The target is the co-chaperonin GroES, from a bacterium of the Terrabacteria group: MIRPLEDYVVLSVKKEEKTTVSGIILATEDKDKPAMGKVISIGPKVENIKVNDEVIYQSYAGTKVKLDEVEYLLVQSKNILAIVEK

The starting binder is a nanobody of 125 residues: QVQLQESGGGLVQAGGSLRLSCAASGGKYPIYVMGWFRQAPGKEREFVAASDWSRGKTYYADSVRGRFTISRDNAKNTVYLEMNSLKPEDTAVYYCAAVDVPIPIPSSEEFYDFWGQGTQVTVSS

Co-folded model of the target and the binder:
């Protein structure tokens, strides 16, 4: 569990897996995809963003951190551009 | 949109066994965690057990550890809950729940985005 400081948000990034005709799973084509993630935790200064929100964040923003074989993205709330409404 | 379909609930005598199934379909993203919560009448919904597909990990609530076994069928996107040595206090509606991002198995219901309709398990004395 990561507890972010200040106005940082911890995201888990949405990933699609594509299987080739030979059955090999391709690495994602991340450059062409919208930058989307799920909010896992929020820092004490974060406003208007809640845990479990699905968000669009600024491409290439933030710092990737791997903990216990799970990759997270730590990003400042200012780099979260939108919340996806259901 | 991910849809979860439970089956296997019913009436059983104390000391008996039941096996619940939950199949996931739809959705744009892989399901990383699937598990079970339950809610007895007049009580809050509580965590039972969950499995992490990608890391082969399982987690059980203390009240069911040793009596319940969670397993999975990777090909069918299906999780099973084998319930043995059932007690009247296991009587509840059992809900399947799932998460479509990589996350350590959560025991809090707020982290689960997708839920089934529930299946009744009744254990008679």
């Amino acid at each position: 569990m990561i507890r972010p400081l200040e106005d940082y948000v911890v995201l888990s990034v949405k990933k699609e897996e594509k299987t080739t005709v030979s059955g090999i799973i391709l690495a994602t084509e991340d450059k062409d995809k919208p930058a989307m993630g799920k909010v896992i935790s929020i820092g004490p200064k974060v406003e208007n963003i809640k845990v479990n929100d699905e968000v669009i964040y600024q491409s290439y923003a933030g710092t990737k951190v791997k903990l216990d074989e799970v990759e997270y993205l730590l990003v400042q709330s200012k780099n979260i551009l939108a919340i996806v409404e259901k | 949109q991910v849809q979860l379909q439970e089956s296997g609930g019913g009436l059983v005598q104390a000391g008996g066994s039941l096996r619940l199934s939950c199949a996931a379909s739809g959705g744009k993203y892989p399901i990383y965690v699937m598990g079970w919560f339950r809610q007895a009448p007049g009580k809050e919904r509580e965590f039972v057990a969950a499995s992490d597909w990608s890391r082969g990990k399982t987690y059980y609530a203390d009240s069911v550890r040793g009596r319940f076994t969670i397993s999975r069928d990777n090909a069918k996107n299906t999780v099973y809950l084998e319930m043995n040595s059932l007690k009247p206090e296991d009587t509840a509606v059992y809900y399947c729940a799932a998460v479509d991002v990589p996350i350590p198995i959560p025991s809090s219901e707020e982290f689960y985005d997708f839920w089934g309709q529930g299946t009744q398990v009744t254990v008679s004395s």

Residues are numbered sequentially along each chain, without an antibody numbering scheme. All the structures and outcomes here are computed, so any effect on binding is a prediction that has not been measured.

The starting design meets a site of strands and loops, mostly through CDR3. Its Asp100 and Asp113 form salt bridges with target Lys14 and Lys38, Val101 lies against those lysines and Ser12, and Ile103 rests on Ile40. The backbones of binder Pro102, Glu110 and Phe111 hydrogen-bond to target Ser12, Asn52 and Lys38, respectively. In CDR1, Tyr29 lies against target Lys14 and Glu16, and Pro30 against Glu17, while Arg55 of CDR2 reaches target Asp68 and Val70. This design is the current lead until a trial outranks it.

## Trial 1: E110M

The CDR3 replacement E110M ranks lower than the starting design. Binder Glu110 hydrogen-bonds to target Asn52 through its backbone, which methionine could also do, yet the variant cannot be placed reliably on the target. That contact does not explain the loss. The glutamate side chain may help hold the loop in shape.

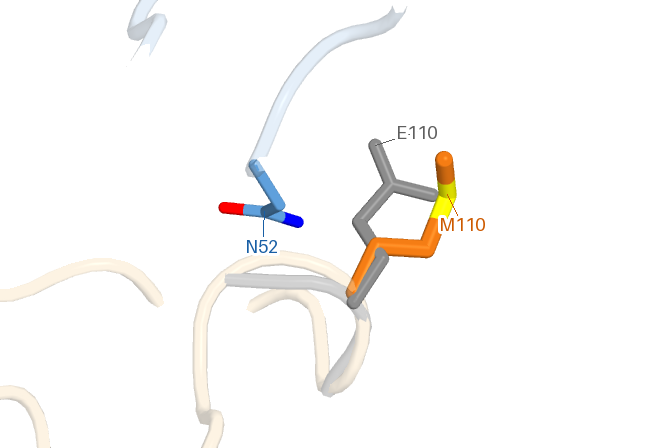
E110M near target Asn52, with the variant laid onto the earlier pose, the old side chain in gray, the new one in orange and the target residue in blue. In every panel, a dashed line is a polar contact in that particular model; the description keeps to bonds found in a majority of the models.

## Trial 2: Y29G and Y32H

Making Y29G and Y32H together in CDR1 gives a design that ranks lower. In the lead, Tyr29 lies against target Lys14 and Glu16, whereas Tyr32 only grazes Lys15. The variant has no dependable binding position. Removing the Tyr29 ring is the likelier cause, since it gives up more contact, but this trial cannot separate the replacements.

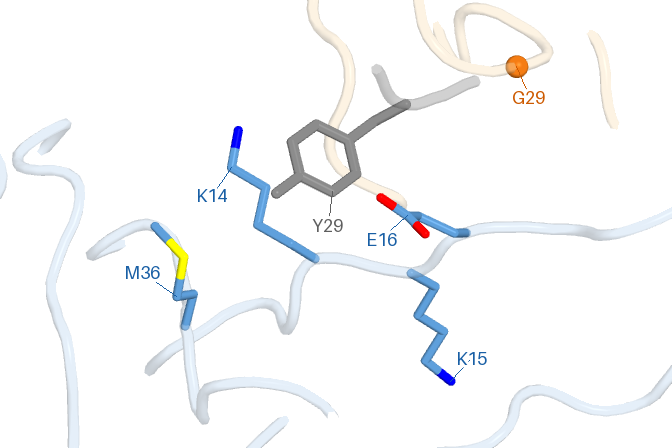
Y29G with target Lys14, Lys15, Glu16 and Met36, the variant superposed on the earlier pose.

## Trial 3: P30Y

With P30Y in CDR1, the design ranks higher and becomes the current lead. Where proline rested on target Glu17, tyrosine reaches the hydrophobic stretch of Ile25, Leu26 and Ala27, and its backbone hydrogen-bonds to that of Lys15.

Other binder residues join in. Lys28 pairs backbone to backbone with target Glu17, and framework Asn77 hydrogen-bonds to Glu17 and touches Ile25. The replacement probably helps in two ways: the ring covers nonpolar surface, and removing proline frees a backbone NH, letting CDR1 pair with the target much as a strand would.

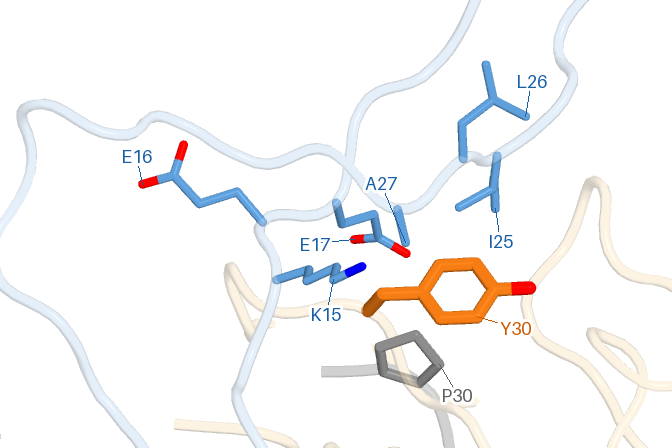
P30Y with target Lys15, Glu16, Glu17, Ile25, Leu26 and Ala27.

## Trial 4: Y30W

Y30W, at the same CDR1 position, ranks lower than the current lead. Tryptophan keeps the backbone bond to target Lys15 and the contacts with Ile25, Leu26 and Ala27, and even adds Glu17. However, binder Asn77 loses Ile25 and Arg55 loses Val70. The larger ring may shift the nanobody enough to cost more elsewhere than it gains locally.

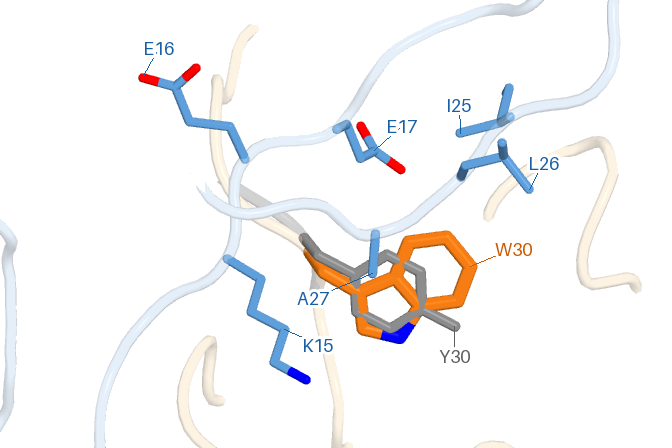
Y30W beside target Lys15 through Glu17 and Ile25 through Ala27.

## Trial 5: D113Q

The design ranks lower when D113Q is made in CDR3. In the current lead, Asp113 forms salt bridges with target Lys38 and Lys86, while the neutral glutamine merely leans on Lys38. Binder Phe111 also loses its backbone bond to Lys38 and its contact with Asn52. Binder Lys28 gains salt bridges with target Glu16 and Asp30, but these apparently do not make up for the negative charge lost beside the lysines.

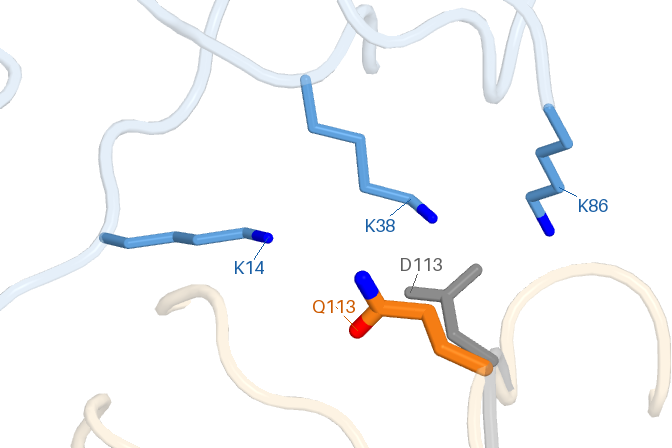
D113Q with target Lys14, Lys38 and Lys86.

## Trial 6: D100H and I103R

Combining D100H and I103R in CDR3 ranks far lower. Asp100 had paired with target Lys14 and Ile103 had rested on Ile40, and without them the model finds no convincing arrangement of the complex. Removing an acid and adding an arginine plausibly suits this lysine-rich surface poorly, though the share of each replacement is unknown.

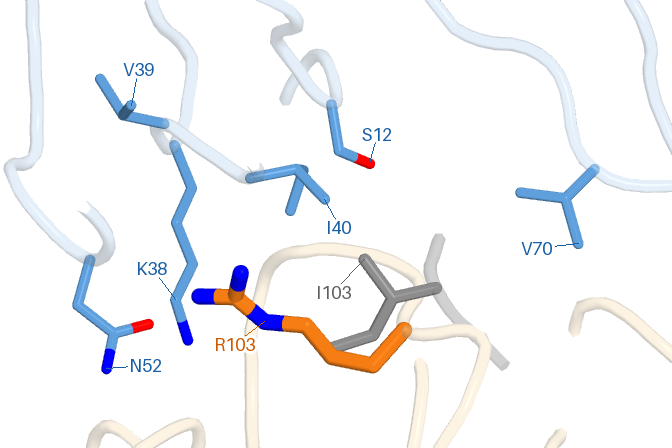
I103R, laid onto the earlier pose, with target Ser12, Lys38, Val39, Ile40, Asn52 and Val70.

## Trial 7: R55F

R55F in CDR2 ranks about level with the current lead, which stays in place. Arg55 touches target Val70, and phenylalanine makes no lasting contact with the target. Giving up that contact costs little, which suggests that this position is peripheral.

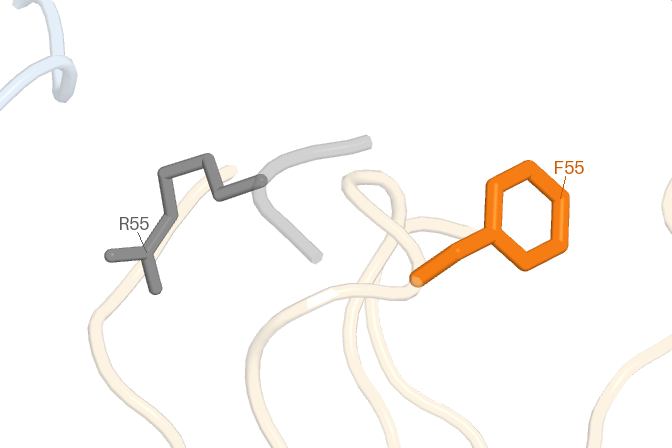
R55F, with the old binder laid onto the new pose and no target residue near enough to draw.

## Trial 8: D100T and Y112F

The CDR3 pair D100T and Y112F ranks far higher, and both replacements pass into the current lead. Threonine gives up the salt bridge with target Lys14 and only brushes that residue. Position 112 has no persistent target contact as either tyrosine or phenylalanine.

Around them, the interface shifts. Binder Arg55 hydrogen-bonds to the backbone of target Asp68, Pro102 gains Val70, and Pro104 exchanges Val70 for Met1, while Ile103 loses Ile40 and Phe111 loses Asn52. CDR3 seems to settle differently, but neither replacement's own contacts account for the gain, and this trial alone cannot assign the credit.

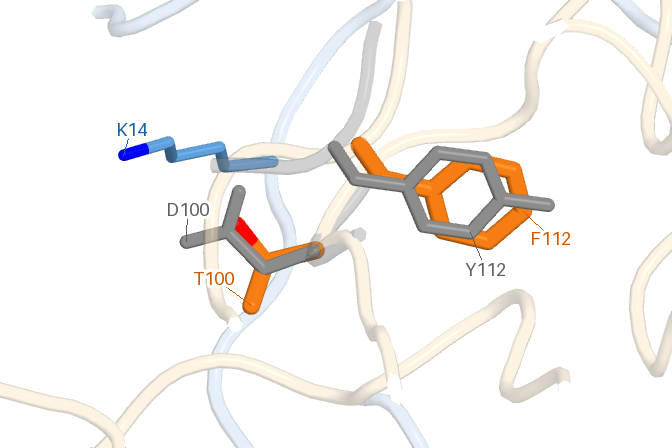
D100T and Y112F, with target Lys14.

## Trial 9: Y29D

Y29D in CDR1 ranks lower. Aspartate keeps contact with target Lys14 and forms a salt bridge with it, but leaves Glu16. Binder Tyr32 gains a hydrogen bond to the backbone of target Lys15. Against that, binder Lys28 and Tyr30 lose their backbone pairing with Glu17 and Lys15, and Tyr30 comes away from Ile25. The new charge pair seems a poor trade for a ring that helps seat the whole loop.

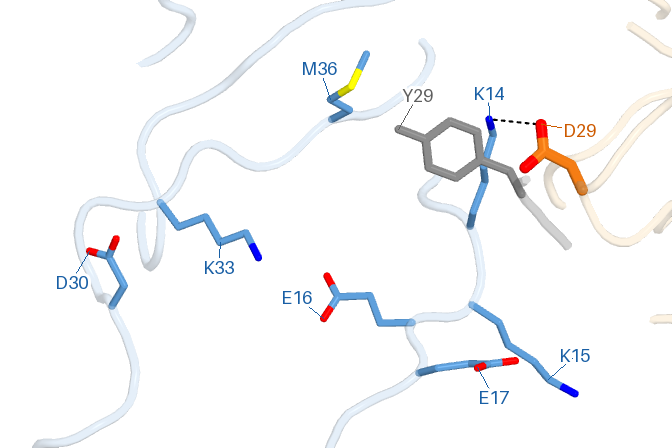
Y29D among target Lys14 through Glu17, Asp30, Lys33 and Met36.

## Trial 10: T100D

T100D, which returns this CDR3 position to aspartate, ranks higher and is carried forward as the current lead. Asp100 again lies against target Lys14 and forms the salt bridge that threonine could not, and binder Phe111 gains contact with Met1.

This also untangles trial 8. The lead now differs from the trial 3 design only by Y112F, so that replacement earns the credit, and threonine was a cost. Since Phe112 has no regular contact with the target, losing the hydroxyl presumably acts through the shape or internal packing of CDR3.

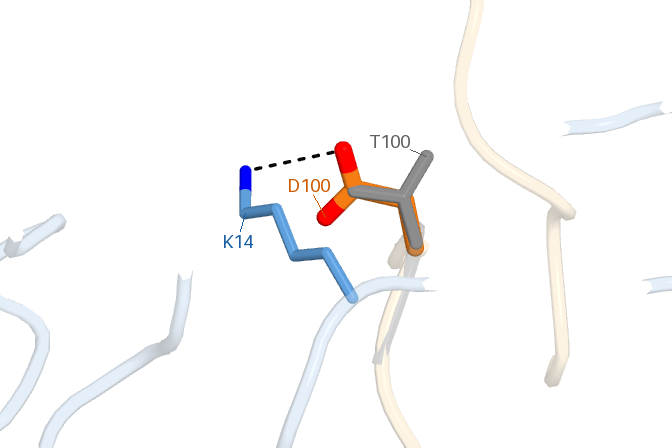
T100D with target Lys14.

## Trial 11: Y29G

On its own in CDR1, Y29G ranks far lower than the current lead. Tyr29 now spans target Lys14, Glu16 and Met36, and glycine holds none of them. Neighbouring Tyr30 also loses target Ile25 and Leu26. Binder Arg55 gains contact with Asp68 and a hydrogen bond to Tyr72, without rescuing the design. As with aspartate, removing the ring disturbs the next residue, so Tyr29 probably positions Tyr30 as well as covering surface itself.

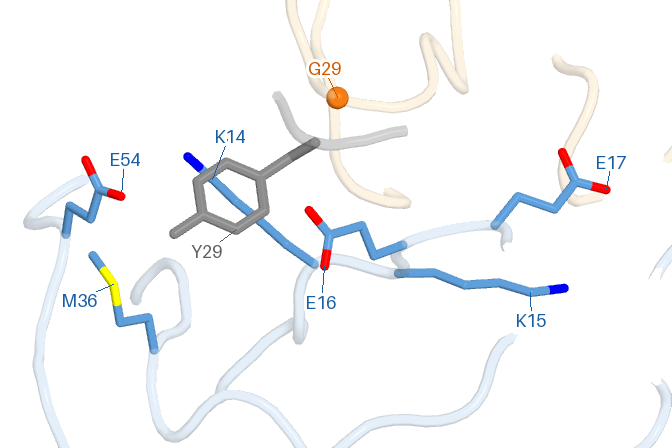
Y29G with target Lys14 through Glu17, Met36 and Glu54.

## Trial 12: K28T and Y30P

Together, the CDR1 replacements K28T and Y30P rank far lower. Thr28 hydrogen-bonds to target Lys14 in place of the backbone pairing with Glu17. Pro30 only skims Lys14, giving up the bond to Lys15 and the contacts with Ile25, Leu26 and Ala27.

Binder Tyr29 loses Lys14 and Asn77 loses Glu17, although Tyr32 reaches Lys14 and Arg55 bonds to Tyr72. Much of this reverses trial 3, which points toward the proline, but a contribution from K28T cannot be excluded.

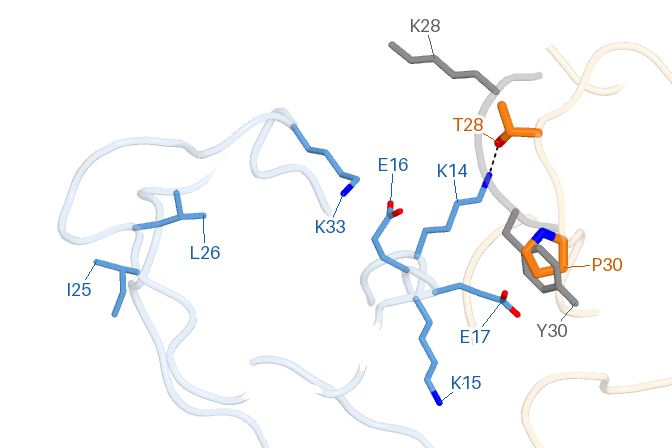
Y30P and K28T with target Lys14 through Glu17, Ile25, Leu26 and Lys33.

## Trial 13: D100W

Introducing D100W in CDR3 leaves the design ranked far lower. Tryptophan abandons target Lys14 and lies against Gly37, Lys38 and Glu54. CDR1 rearranges too: Tyr29 bonds to target Glu54 and Tyr32 meets Lys14, while Lys28 and Tyr30 lose their backbone pairing and Tyr30 loses Leu26. Threonine gave up the same salt bridge at a smaller cost, so the added bulk probably does further harm by displacing CDR1.

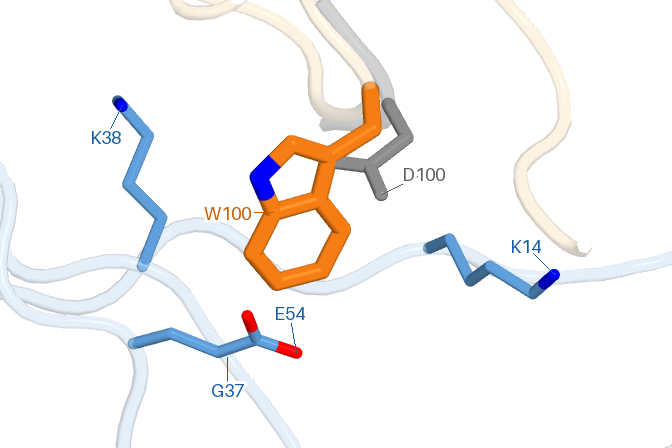
D100W with target Lys14, Gly37, Lys38 and Glu54.

## Trial 14: P104G

P104G, in CDR3, ranks far lower. Pro104 sits against the hydrophobic side chains of target Met1 and Ile40, and the glycine variant has no well-defined position on the target. Glycine removes that nonpolar contact and loosens the backbone, and either effect could be responsible.

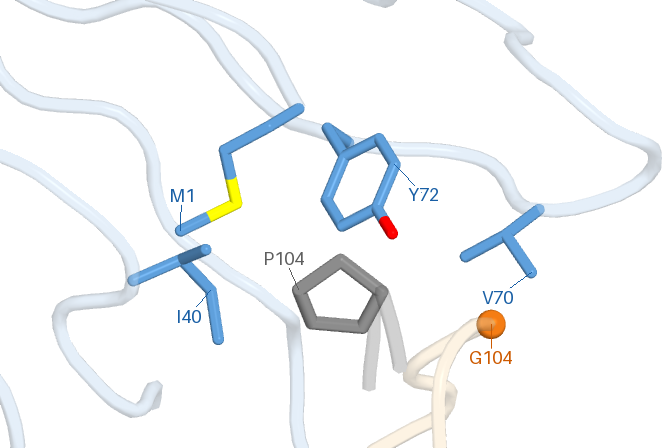
P104G, superposed on the earlier pose, with target Met1, Ile40, Val70 and Tyr72.

## Trial 15: V99P

With V99P near the start of CDR3, the design ranks far lower. Val99 only grazes target Lys38, and proline keeps no consistent contact. Binder Tyr32 gains Lys15, and Arg55 gains contacts with Asp68 and Tyr72. These changes do not explain so large a drop. Proline may distort the backbone leading into Asp100 and Val101.

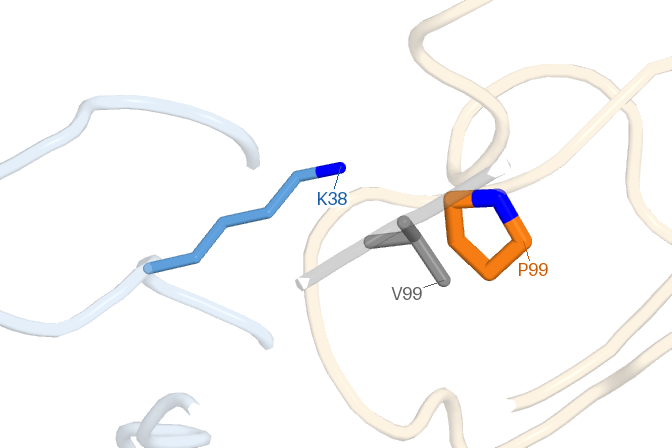
V99P beside target Lys38.

## Trial 16: Y29H and I103D

A design carrying Y29H in CDR1 and I103D in CDR3 ranks far lower. In the current lead, Tyr29 covers target Lys14, Glu16 and Met36, while Ile103 makes only a glancing contact with Tyr72. The variant cannot be docked with any certainty. A smaller, more polar ring would fit the earlier losses at position 29, but a charge at 103 could also upset CDR3.

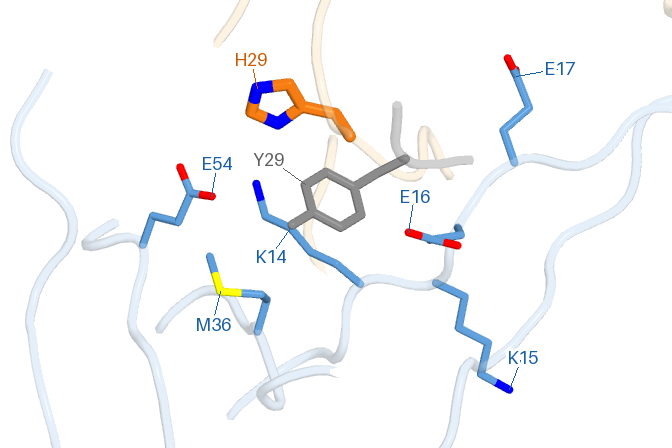
Y29H, laid onto the earlier pose, with target Lys14 through Glu17, Met36 and Glu54.

## Trial 17: P102S

The CDR3 replacement P102S leaves the ranking essentially unchanged and is not carried forward. Serine keeps both the backbone hydrogen bond to target Ser12 and the contact with Val70, although binder Phe111 loses Ile40. The bond needs no particular side chain, which may be why another small residue serves about as well.

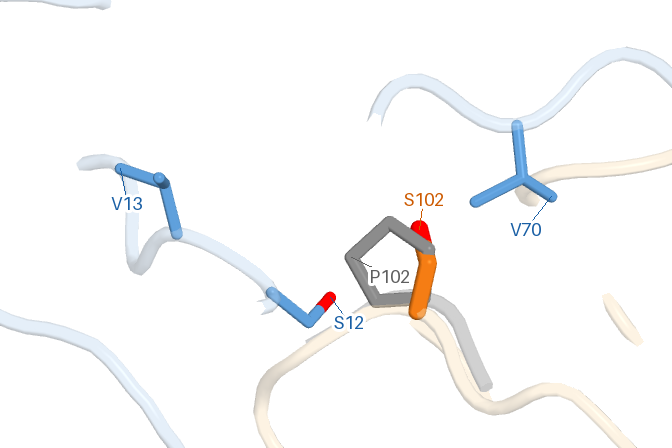
P102S with target Ser12, Val13 and Val70.

## Trial 18: P104L

P104L in CDR3 ranks far lower. Leucine is hydrophobic and might be expected to take over proline's contacts with target Met1 and Ile40, yet the predicted complex is unreliable. Taken with the glycine result, this suggests that the position needs proline's compact shape or its restraint on the backbone.

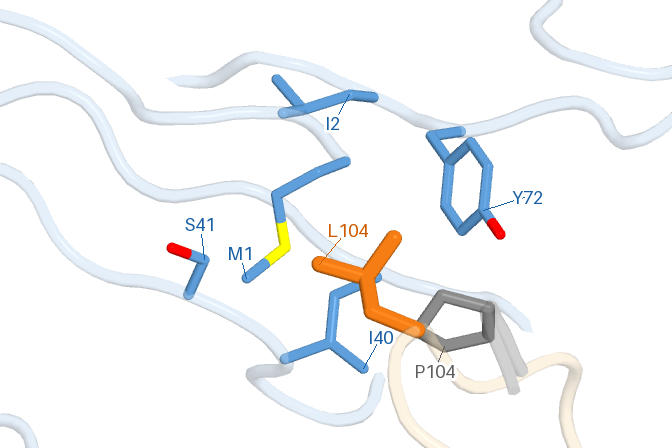
P104L with target Met1, Ile2, Ile40, Ser41 and Tyr72.

## Trial 19: P104S and E110D

Pairing P104S with E110D in CDR3 also ranks far lower. The lead uses Pro104 against target Met1 and Ile40 and the Glu110 backbone against Asn52, and the variant finds no trustworthy binding mode. Losing the proline could be enough, given the other replacements there, but the effect of shortening the glutamate is not isolated.

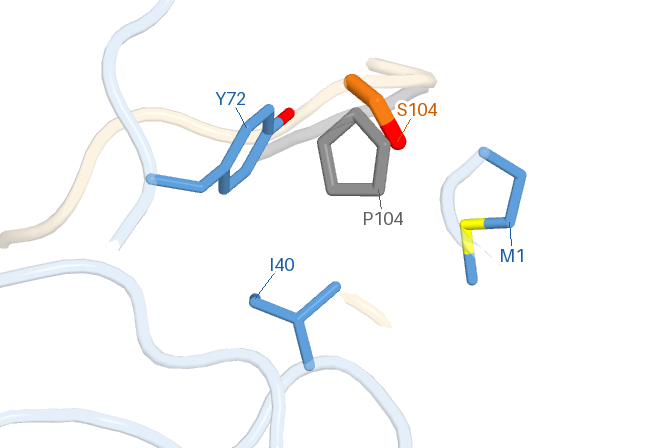
P104S, superposed on the earlier pose, with target Met1, Ile40 and Tyr72.

## What the target wants

The best design is the lead from trial 10, which differs from the start by P30Y and Y112F. It ranks far higher than the starting design, and its interface is predicted with confidence.

Its sequence is: QVQLQESGGGLVQAGGSLRLSCAASGGKYYIYVMGWFRQAPGKEREFVAASDWSRGKTYYADSVRGRFTISRDNAKNTVYLEMNSLKPEDTAVYYCAAVDVPIPIPSSEEFFDFWGQGTQVTVSS

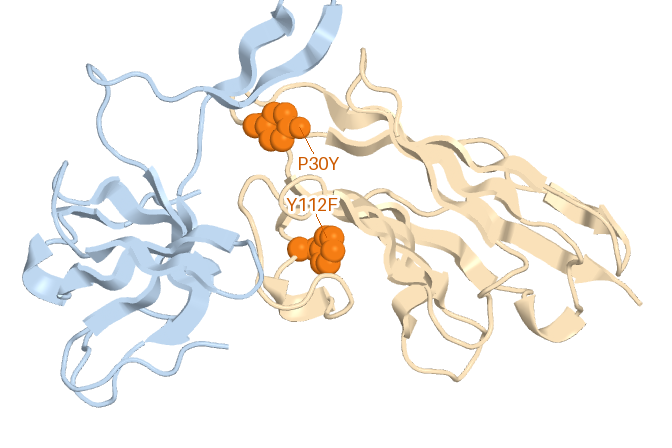
The whole final complex, with the target in pale blue, the binder in pale orange and the side chains that differ from the start as orange spheres.

In CDR1, the predictions favor tyrosines at both 29 and 30. Tyr29 covers target Lys14, Glu16 and Met36, and Tyr30 covers Ile25, Leu26 and Ala27. The backbones of binder residues 28 and 30 pair with target Glu17 and Lys15, with framework Asn77 also bonding to Glu17.

In CDR3, they favor aspartates at 100 and 113, facing target Lys14 and Lys38, and proline at 104 against Met1 and Ile40. Phenylalanine is preferred to tyrosine at 112, apparently for an indirect reason, and Val99 and Glu110 are best kept. Val101 and Phe111 also carry the interface, though neither was varied. There is some latitude at 55, which tolerates phenylalanine, and at 102, which tolerates serine.

The predictions argue against removing the ring at 29, placing proline or tryptophan at 30, neutralizing either aspartate, adding bulk at 100, introducing proline at 99 or replacing it at 104. Charged residues at 103 appear only in paired replacements that rank far lower, so they remain suspect. Throughout, a new contact or salt bridge tends not to improve predicted binding if it comes at the expense of how CDR1 and CDR3 sit on the target.